Design review of a minibinder against a bacterial DUF736 domain-containing protein

Target sequence: MATIGTFTSTENGFTGSIRTLALNVKARISRVENPSDKGPQFRVYAGSVELGAAWQKTSEQGRDYLSVKLDDPSFPAPIYATLAEVEGEDGLQLIWSRPNRD

Starting binder: SKFERRMRKYRRQMRYYNRKGSRYNRKYVKAYRRYMALKRAGDDSRRVRRILRRLRRQMDFYWDLMADANDKEMEAFFRLEDEQRAARAAAQ

Computed backbone of the complex, before any changes:
Amino acid sequence: MATIGTFTSTENGFTGSIRTLALNVKARISRVENPSDKGPQFRVYAGSVELGAAWQKTSEQGRDYLSVKLDDPSFPAPIYATLAEVEGEDGLQLIWSRPNRD
Amino acid sequence: SKFERRMRKYRRQMRYYNRKGSRYNRKYVKAYRRYMALKRAGDDSRRVRRILRRLRRQMDFYWDLMADANDKEMEAFFRLEDEQRAARAAAQ
Repeated sequence: MATIGTFTSTENGFTGSIRTLALNVKARISRVENPSDKGPQFRVYAGSVELGAAWQKTSEQGRDYLSVKLDDPSFPAPIYATLAEVEGEDGLQLIWSRPNRD
Repeated sequence: SKFERRMRKYRRQMRYYNRKGSRYNRKYVKAYRRYMALKRAGDDSRRVRRILRRLRRQMDFYWDLMADANDKEMEAFFRLEDEQRAARAAAQ
């Protein structure tokens, strides 16, 4: 598990930053108006560039989180991450599990 | 903890799905380059376009499984946080 971004709530979503070796950008997660039944509730932007989408989820225990997909032509594969509150951290953390490591 | 074991399970699944999806993505990139070369030359590109559609479906199959495994790993992590919090409270 690694934190690759930090975000705070806004009226229409979230604002923050994404920081990896390849990305160091300010980002917005903006609510989609009238989303389709299976479509994302949010889209992820850096400036005018759409980086991905997010789906609102609630765990069986009632914890709310966003399931985030980041997908850009420069990526060799999509990045799947989670936006959630984490104990001991202010705001919301964008958390990535490294799938290519033990 | 049972939640740590659950996280390891889903992480193993994510590794497998990532390998599979990435393999198809590399094939997709190669096929896309060939498709564009055929189009630029004015040659028939219909067969390669069908290959691109197939590869996209195969990638999406594994990317969807990866997304589900990631959600489940994160939910297990939330359970682990709850367990650790309860343990600290009991120790005080």

All structures and binding outcomes here are computed from models of the complex, and none has been measured.

Round 1 makes D71G and E75A in the binder's second helix. D71 forms a salt bridge with target K57, hydrogen bonds to S67 and rests against Y65, while E75 lies against target S59 and hydrogen bonds to Y65. There is reason to expect that the pair makes binding much weaker. The model cannot place the variant reliably, plausibly because both carboxylates and their polar contacts are gone, though neither mutation is isolated. The starting design remains the template, the best design so far on which each round builds.

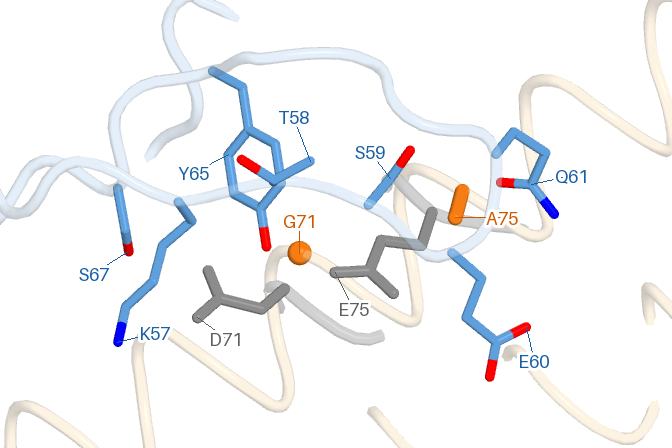
Binder D71G and E75A near target K57, S59, Y65 and S67, with old side chains gray, new ones orange and target residues blue. The close-ups each come from a single predicted structure, whose polar contacts are dashed; the text follows the consensus of the predictions, so the two can differ.

Round 2 tries F78L and E81T farther along that helix. F78 sits against target R63, Y65 and A84, and E81 pairs with target R63 and hydrogen bonds to the E87 backbone. Set against the template, the variant is predicted to bind less well. L78 keeps target R63 and A84 but loses Y65, T81 finds no lasting partner, and binder R15 leaves target R101. Both replacements are probably too short to reach as far as the originals.

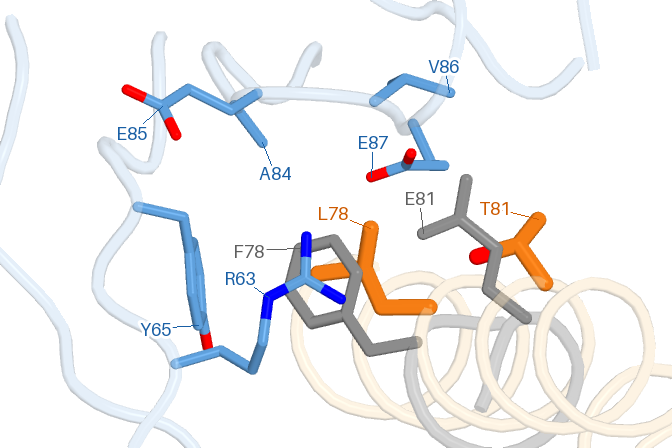
Binder F78L and E81T with target R63, Y65, A84 and E87.

Round 3 combines M74Y with F78E. In the template, M74 nestles against target M1, T82 and I95, a helical turn from where F78 covers target R63, Y65 and A84. Under these mutations, the modelled interface becomes neither stronger nor weaker, and the template stays. Y74 lies against target Y65, T82 and A84, while E78 hydrogen bonds to target S59 and forms a salt bridge with R63. Binder E81 and R88 lose their salt bridges, so gains and losses may cancel.

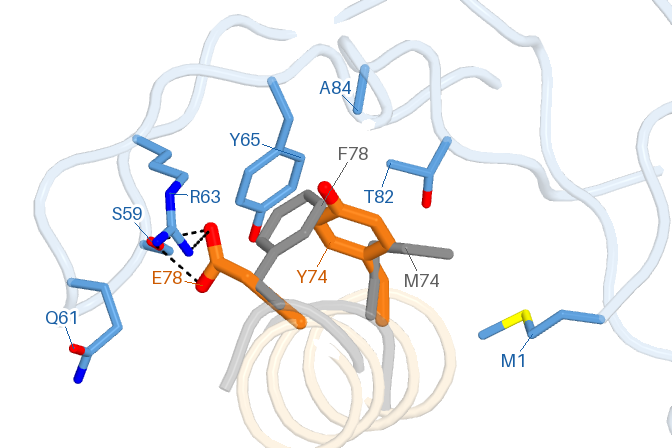
Binder M74Y and F78E with target S59, R63, Y65, T82 and A84.

Round 4 introduces D71F and F78P, replacing the aspartate that engages target K57 and S67 and the ring that covers target R63, Y65 and A84. In this binder, the pair is predicted to impair binding severely. No dependable docked arrangement emerges. Phenylalanine cannot form the salt bridge and proline tends to disrupt a helix, so either could be responsible.

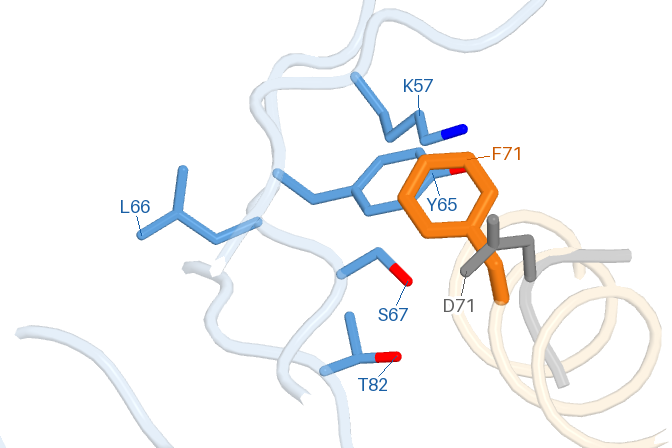
Binder D71F, laid onto the earlier design's pose, near target K57, Y65 and S67.

Round 5 tests N70Y, at a second-helix position that touches target Y80 and hydrogen bonds to T82. My read of the prediction is a probable large loss in affinity. Yet Y70 contacts target Y80, A81 and S97 and hydrogen bonds to T82 and the I95 backbone. Elsewhere, binder R15 loses its packing with target R101, as does binder E75 with target Y65. The local contacts do not explain the drop, though the bulky ring may disturb how the helices settle.

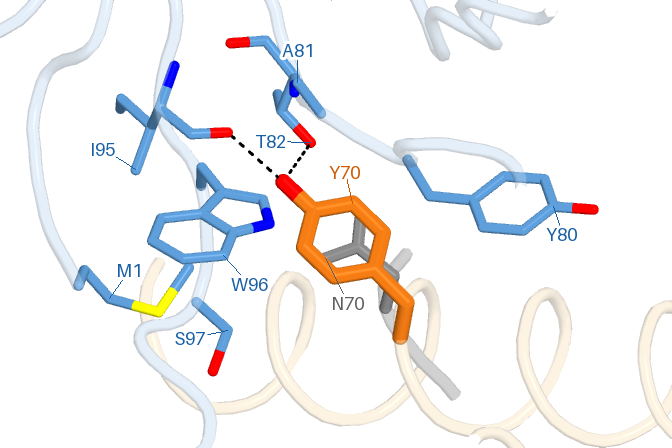
Binder N70Y among target Y80, A81, T82, I95 and S97.

Round 6 makes F78E alone, putting a charge where the ring meets target R63, Y65 and A84. The binder with F78E is a far weaker predicted hit than the template and has no well-defined binding position. Since the same mutation is tolerated alongside M74Y, the tyrosine probably compensates by covering target Y65 and A84. This patch seems to need a nonpolar surface against it.

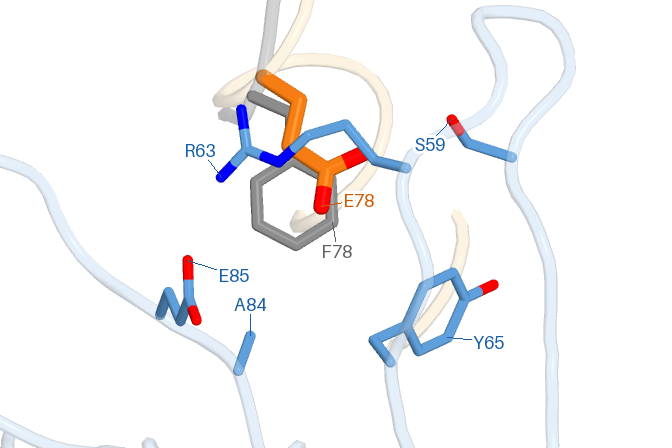
Binder F78E, laid onto the earlier design's pose, beside target R63, Y65 and A84.

Round 7 pairs N25V in the first helix with E81W in the second. N25 hydrogen bonds to the backbone of target P76, and E81 engages target R63 and the E87 backbone. There is reason to expect much weaker binding from this pair. The modelled placement is too uncertain to yield contacts. Valine has no side-chain hydrogen bond to offer and tryptophan trades charge for bulk, but their shares of the loss are unknown.

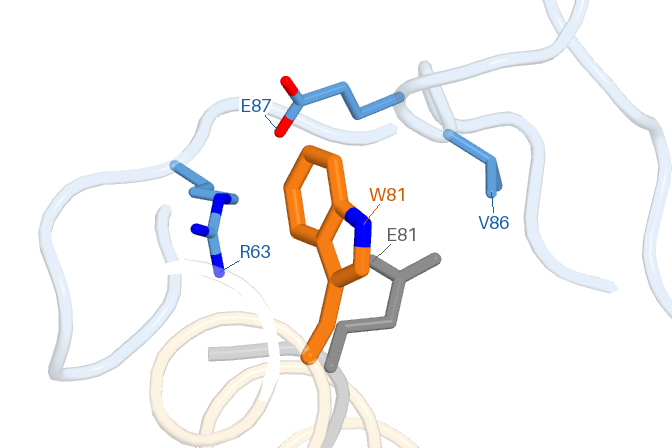
Binder E81W with target R63, V86 and E87.

Round 8 makes D71E and M74I. D71 touches target K57, Y65 and S67, and M74 touches target M1, T82 and I95. Compared with the template, the variant's computed binding is about the same, and it is not adopted. E71 keeps the bonds to target K57 and S67, while I74 exchanges target I95 for Y65. Binder E75 gives up packing against target Y65 and reaches the E60 backbone. Each position retains its chemical character, which may explain the tolerance.

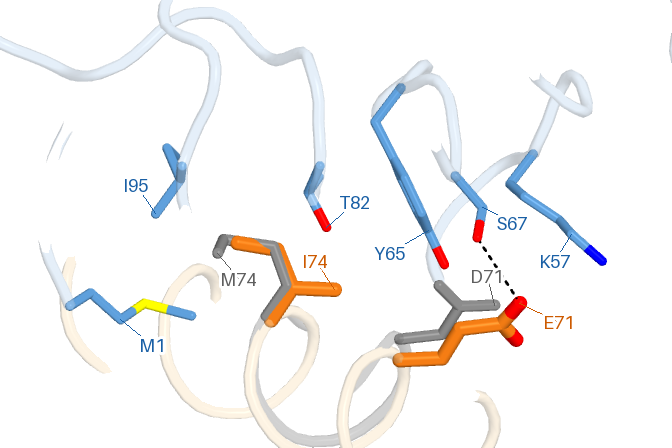
Binder D71E and M74I with target M1, K57, Y65, S67 and T82.

Round 9 tries R11M and E73R. R11, in the first helix, only grazes target M1, S97, R98 and D102, while E73 leans on target M1 and hydrogen bonds to S97. Under this pair, the interface is expected to be about as strong as before, so the template is unchanged. M11 meets target P99, and R73 preserves the contacts of the glutamate. Position 73 apparently does not require a negative charge.

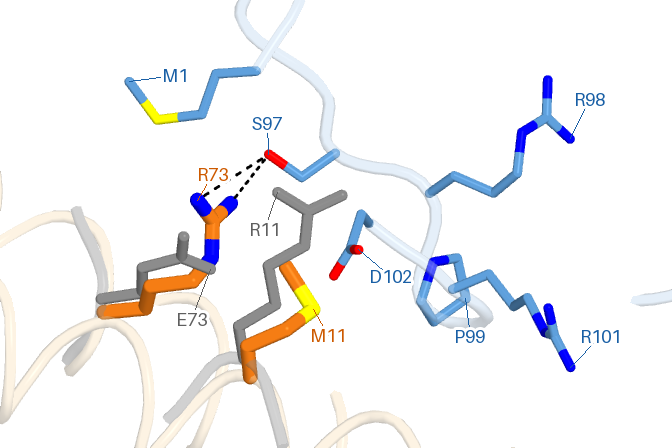
Binder R11M and E73R with target M1, S97, R98, P99 and D102.

Round 10 makes A67G, removing a second-helix methyl group that presses against target Y80. When introduced into this binder, it improves predicted binding, and the variant becomes the template. G67 hardly reaches target Y80, and binder M7 loses contact with target M1. The contacts alone do not account for the gain. Glycine usually costs helix stability, but here the extra room beside the target ring may let the helix sit more comfortably.

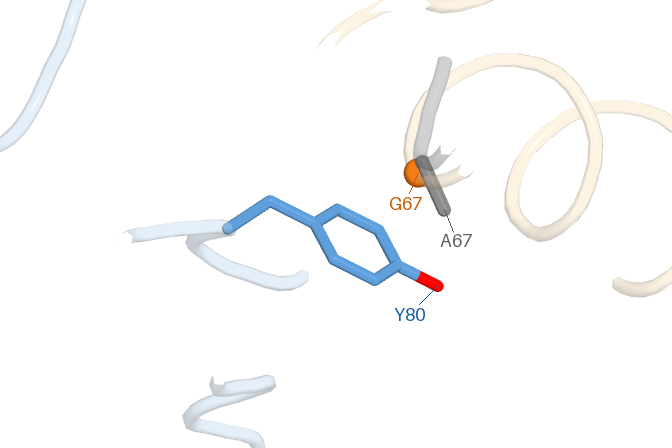
Binder A67G beside target Y80.

Round 11 applies D64N and D71E to the new template. D64 only brushes target K69 and Y80, and D71 bonds to target K57 and S67. I read this prediction as a probable loss in affinity. N64 stays marginal, E71 keeps the same partners, and binder D82 gains a salt bridge with target R63. Nothing in these contacts clearly explains the decline.

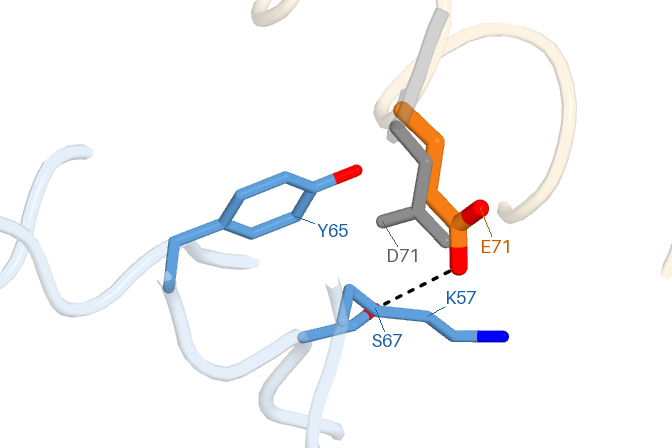
Binder D71E with target K57, Y65 and S67.

Round 12 tests E75D, shortening the side chain that lies against target S59 and hydrogen bonds to Y65. The binder with E75D comes out as a weaker hit in the model. D75 loses those contacts and sits near the like charge of target E60, although binder R79 gains a salt bridge with that glutamate. Reach to target Y65 seems to matter, and keeping the charge is not enough.

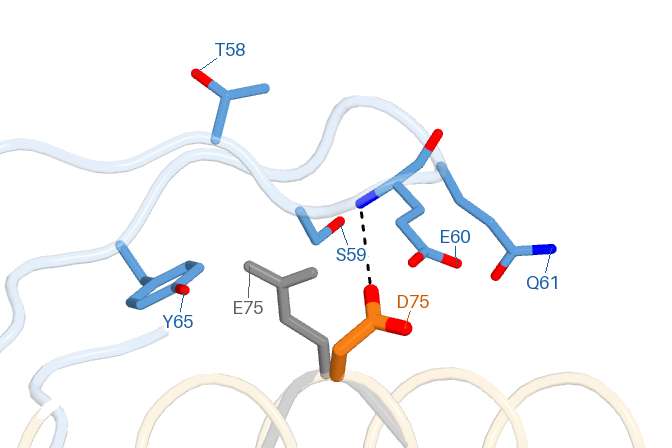
Binder E75D near target S59, E60 and Y65.

Round 13 combines G67A with R79K. G67 scarcely meets target Y80, and R79 rests against target Q61. There is reason to expect that these mutations weaken binding. A67 again presses on target Y80, while K79 keeps target Q61 and adds a salt bridge with E60. Given round 10, the restored methyl group is the likelier cause, though R79K is not tested alone.

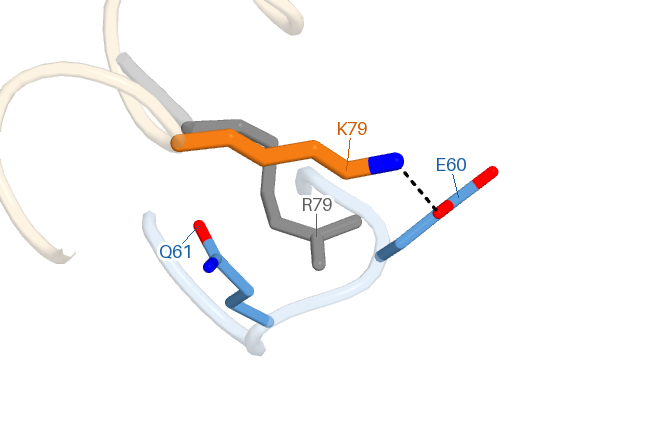
Binder R79K with target E60 and Q61.

Round 14 makes E75N and R88H. E75 engages target S59 and Y65, and R88, near the binder's end, forms a salt bridge with target E87. Set against the template, this variant has inferior predicted binding. N75 stays by target S59 and hydrogen bonds to the E60 backbone but misses Y65, and H88 holds no persistent contact. Either loss could contribute, and the first echoes E75D.

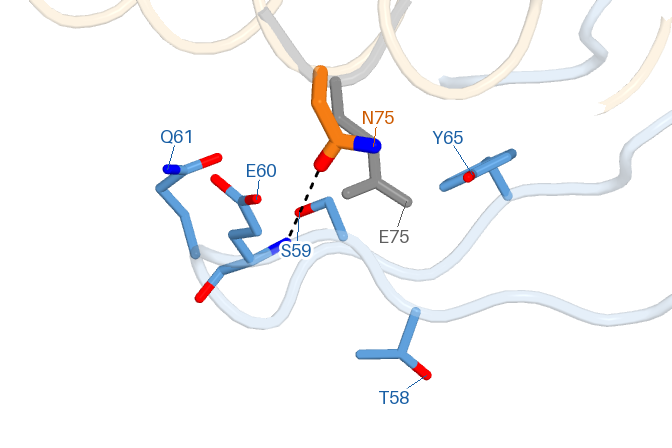
Binder E75N near target S59, E60 and Y65.

Round 15 introduces N18Y and E73K. N18, in the first helix, makes only glancing contact with target A77, and E73 touches target M1 and S97. Under these mutations, the modelled interface becomes stronger, and both join A67G in the template. Y18 spreads across target A77, P99 and N100, while K73 keeps the contacts of the glutamate. Binder M7 regains target M1, and binder N70 regains its hydrogen bond to target T82 while leaving Y80. The new aromatic packing is an attractive explanation, but neither mutation can be credited separately.

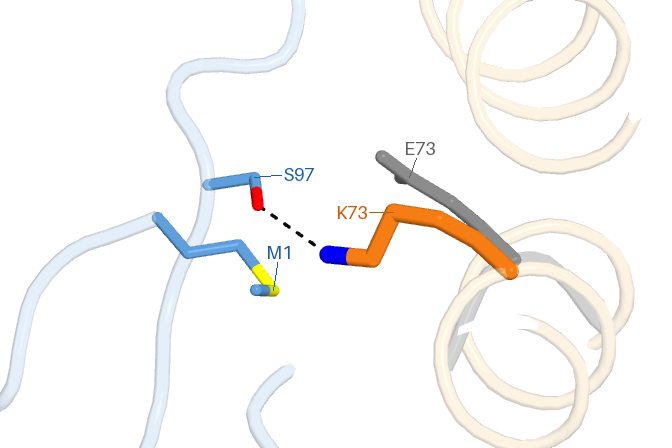
Binder E73K with target M1 and S97.

Round 16 tests E75Q, keeping the length but removing the charge of the side chain beside target S59 and Y65. In this binder, the mutation is predicted to impair binding. Q75 reproduces the glutamate's contacts, including the hydrogen bond to target Y65, so no missing partner explains the result. A carboxylate may simply accept that bond more strongly. Together with E75D and E75N, this suggests that both length and charge count.

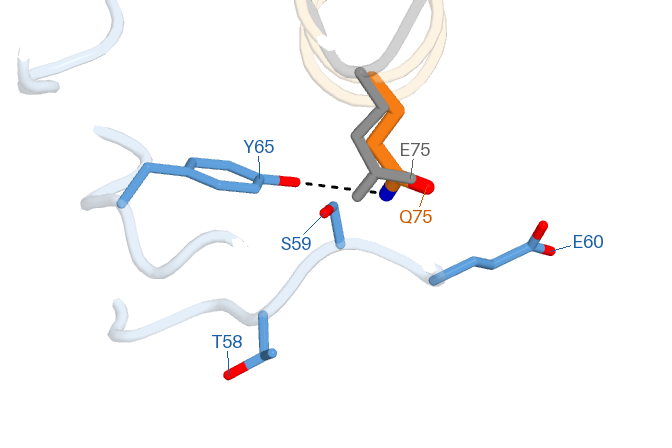
Binder E75Q near target S59, E60 and Y65.

Round 17 makes N25R, where the asparagine hydrogen bonds to the backbone of target P76. My read is that there is probably no real difference in predicted affinity, and the template stays. R25 keeps that bond and also lies against the proline, while binder R11 gains a hydrogen bond to the target R101 backbone. Either side chain can apparently serve as the donor here.

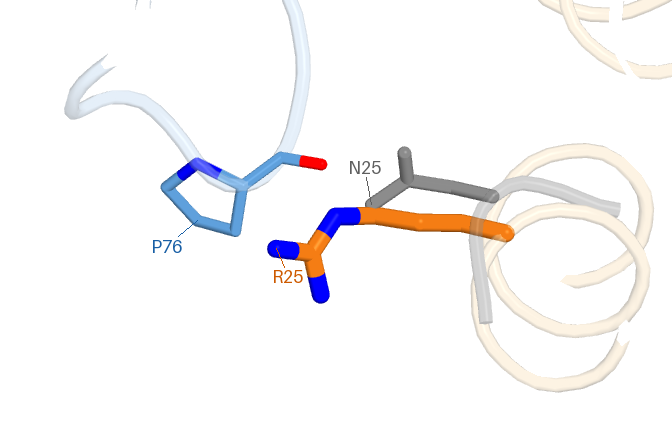
Binder N25R beside target P76.

Round 18 pairs R11Q with D71E. In this template, R11 hydrogen bonds to the target R98 backbone, and D71 touches target K57, Y65 and S67. The binder with both is a comparable predicted hit and is not carried forward. Q11 hydrogen bonds to the backbones of target R98, P99 and R101, while E71 holds target K57 and S67 but leaves Y65. Binder N70 swaps its bond to target T82 for contact with Y80. The two mutations may be individually neutral or may offset each other.

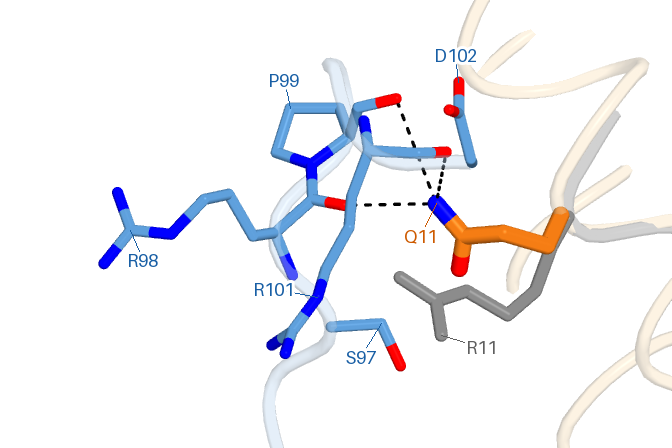
Binder R11Q with target R98, P99 and R101.

Round 19 makes D71E alone, lengthening the acid that meets target K57, Y65 and S67. There is reason to expect that it makes binding weaker. E71 retains the salt bridge and hydrogen bond but no longer touches target Y65, so the shorter aspartate probably fits better. This suggests that R11Q offsets a cost in round 18, as M74I may in round 8, and that D71E contributes to the decline in round 11.

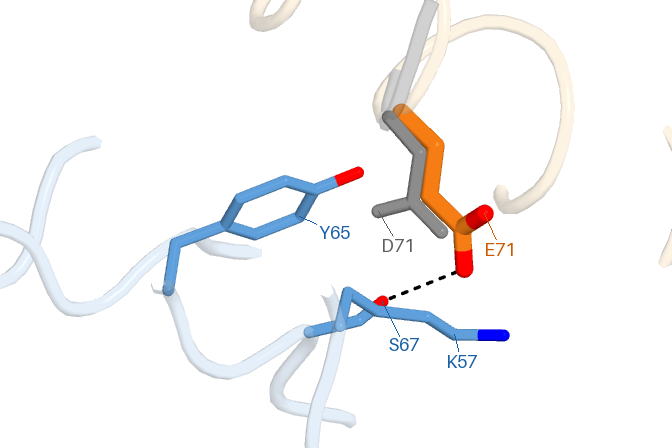
Binder D71E beside target K57, Y65 and S67.

The best design is the template from round 15, which carries N18Y, A67G and E73K. Its interface is modelled with confidence, and it is predicted to bind far better than the starting design.

Final binder: SKFERRMRKYRRQMRYYYRKGSRYNRKYVKAYRRYMALKRAGDDSRRVRRILRRLRRQMDFYWDLMGDANDKKMEAFFRLEDEQRAARAAAQ

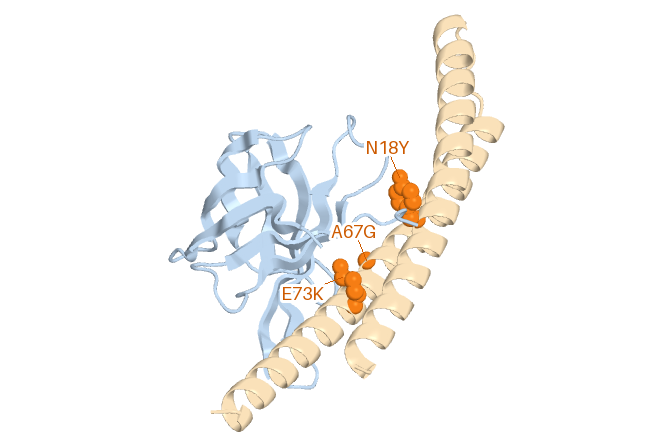
The final complex, with the target pale blue, the binder pale orange and the side chains that differ from the start shown as orange spheres.

The predictions favor a binder whose second helix lays precisely sized acids and nonpolar side chains across the target's strands. They prefer aspartate at binder position 71 for target K57 and S67, and glutamate at 75 for target S59 and Y65. Binder M74 covers target M1, T82 and I95, and binder F78 covers target R63, Y65 and A84. An acid at 78 is tolerated only when accompanied by tyrosine at 74. Near target Y80 and T82, smaller is preferred, with glycine over alanine at binder position 67 and asparagine over tyrosine at 70.

Around that core, the models support a hydrogen bond donor at binder position 25 and a long polar side chain of either charge at 73. Tyrosine at 18 with lysine at 73 is favored as a pair. Binder E81 and R88 look worth keeping for target R63 and E87, though that evidence also comes from paired mutations. The predictions argue against shortening or neutralizing binder E75, lengthening D71, adding bulk at 67 or 70, and removing the ring at 78 with nothing to take its place.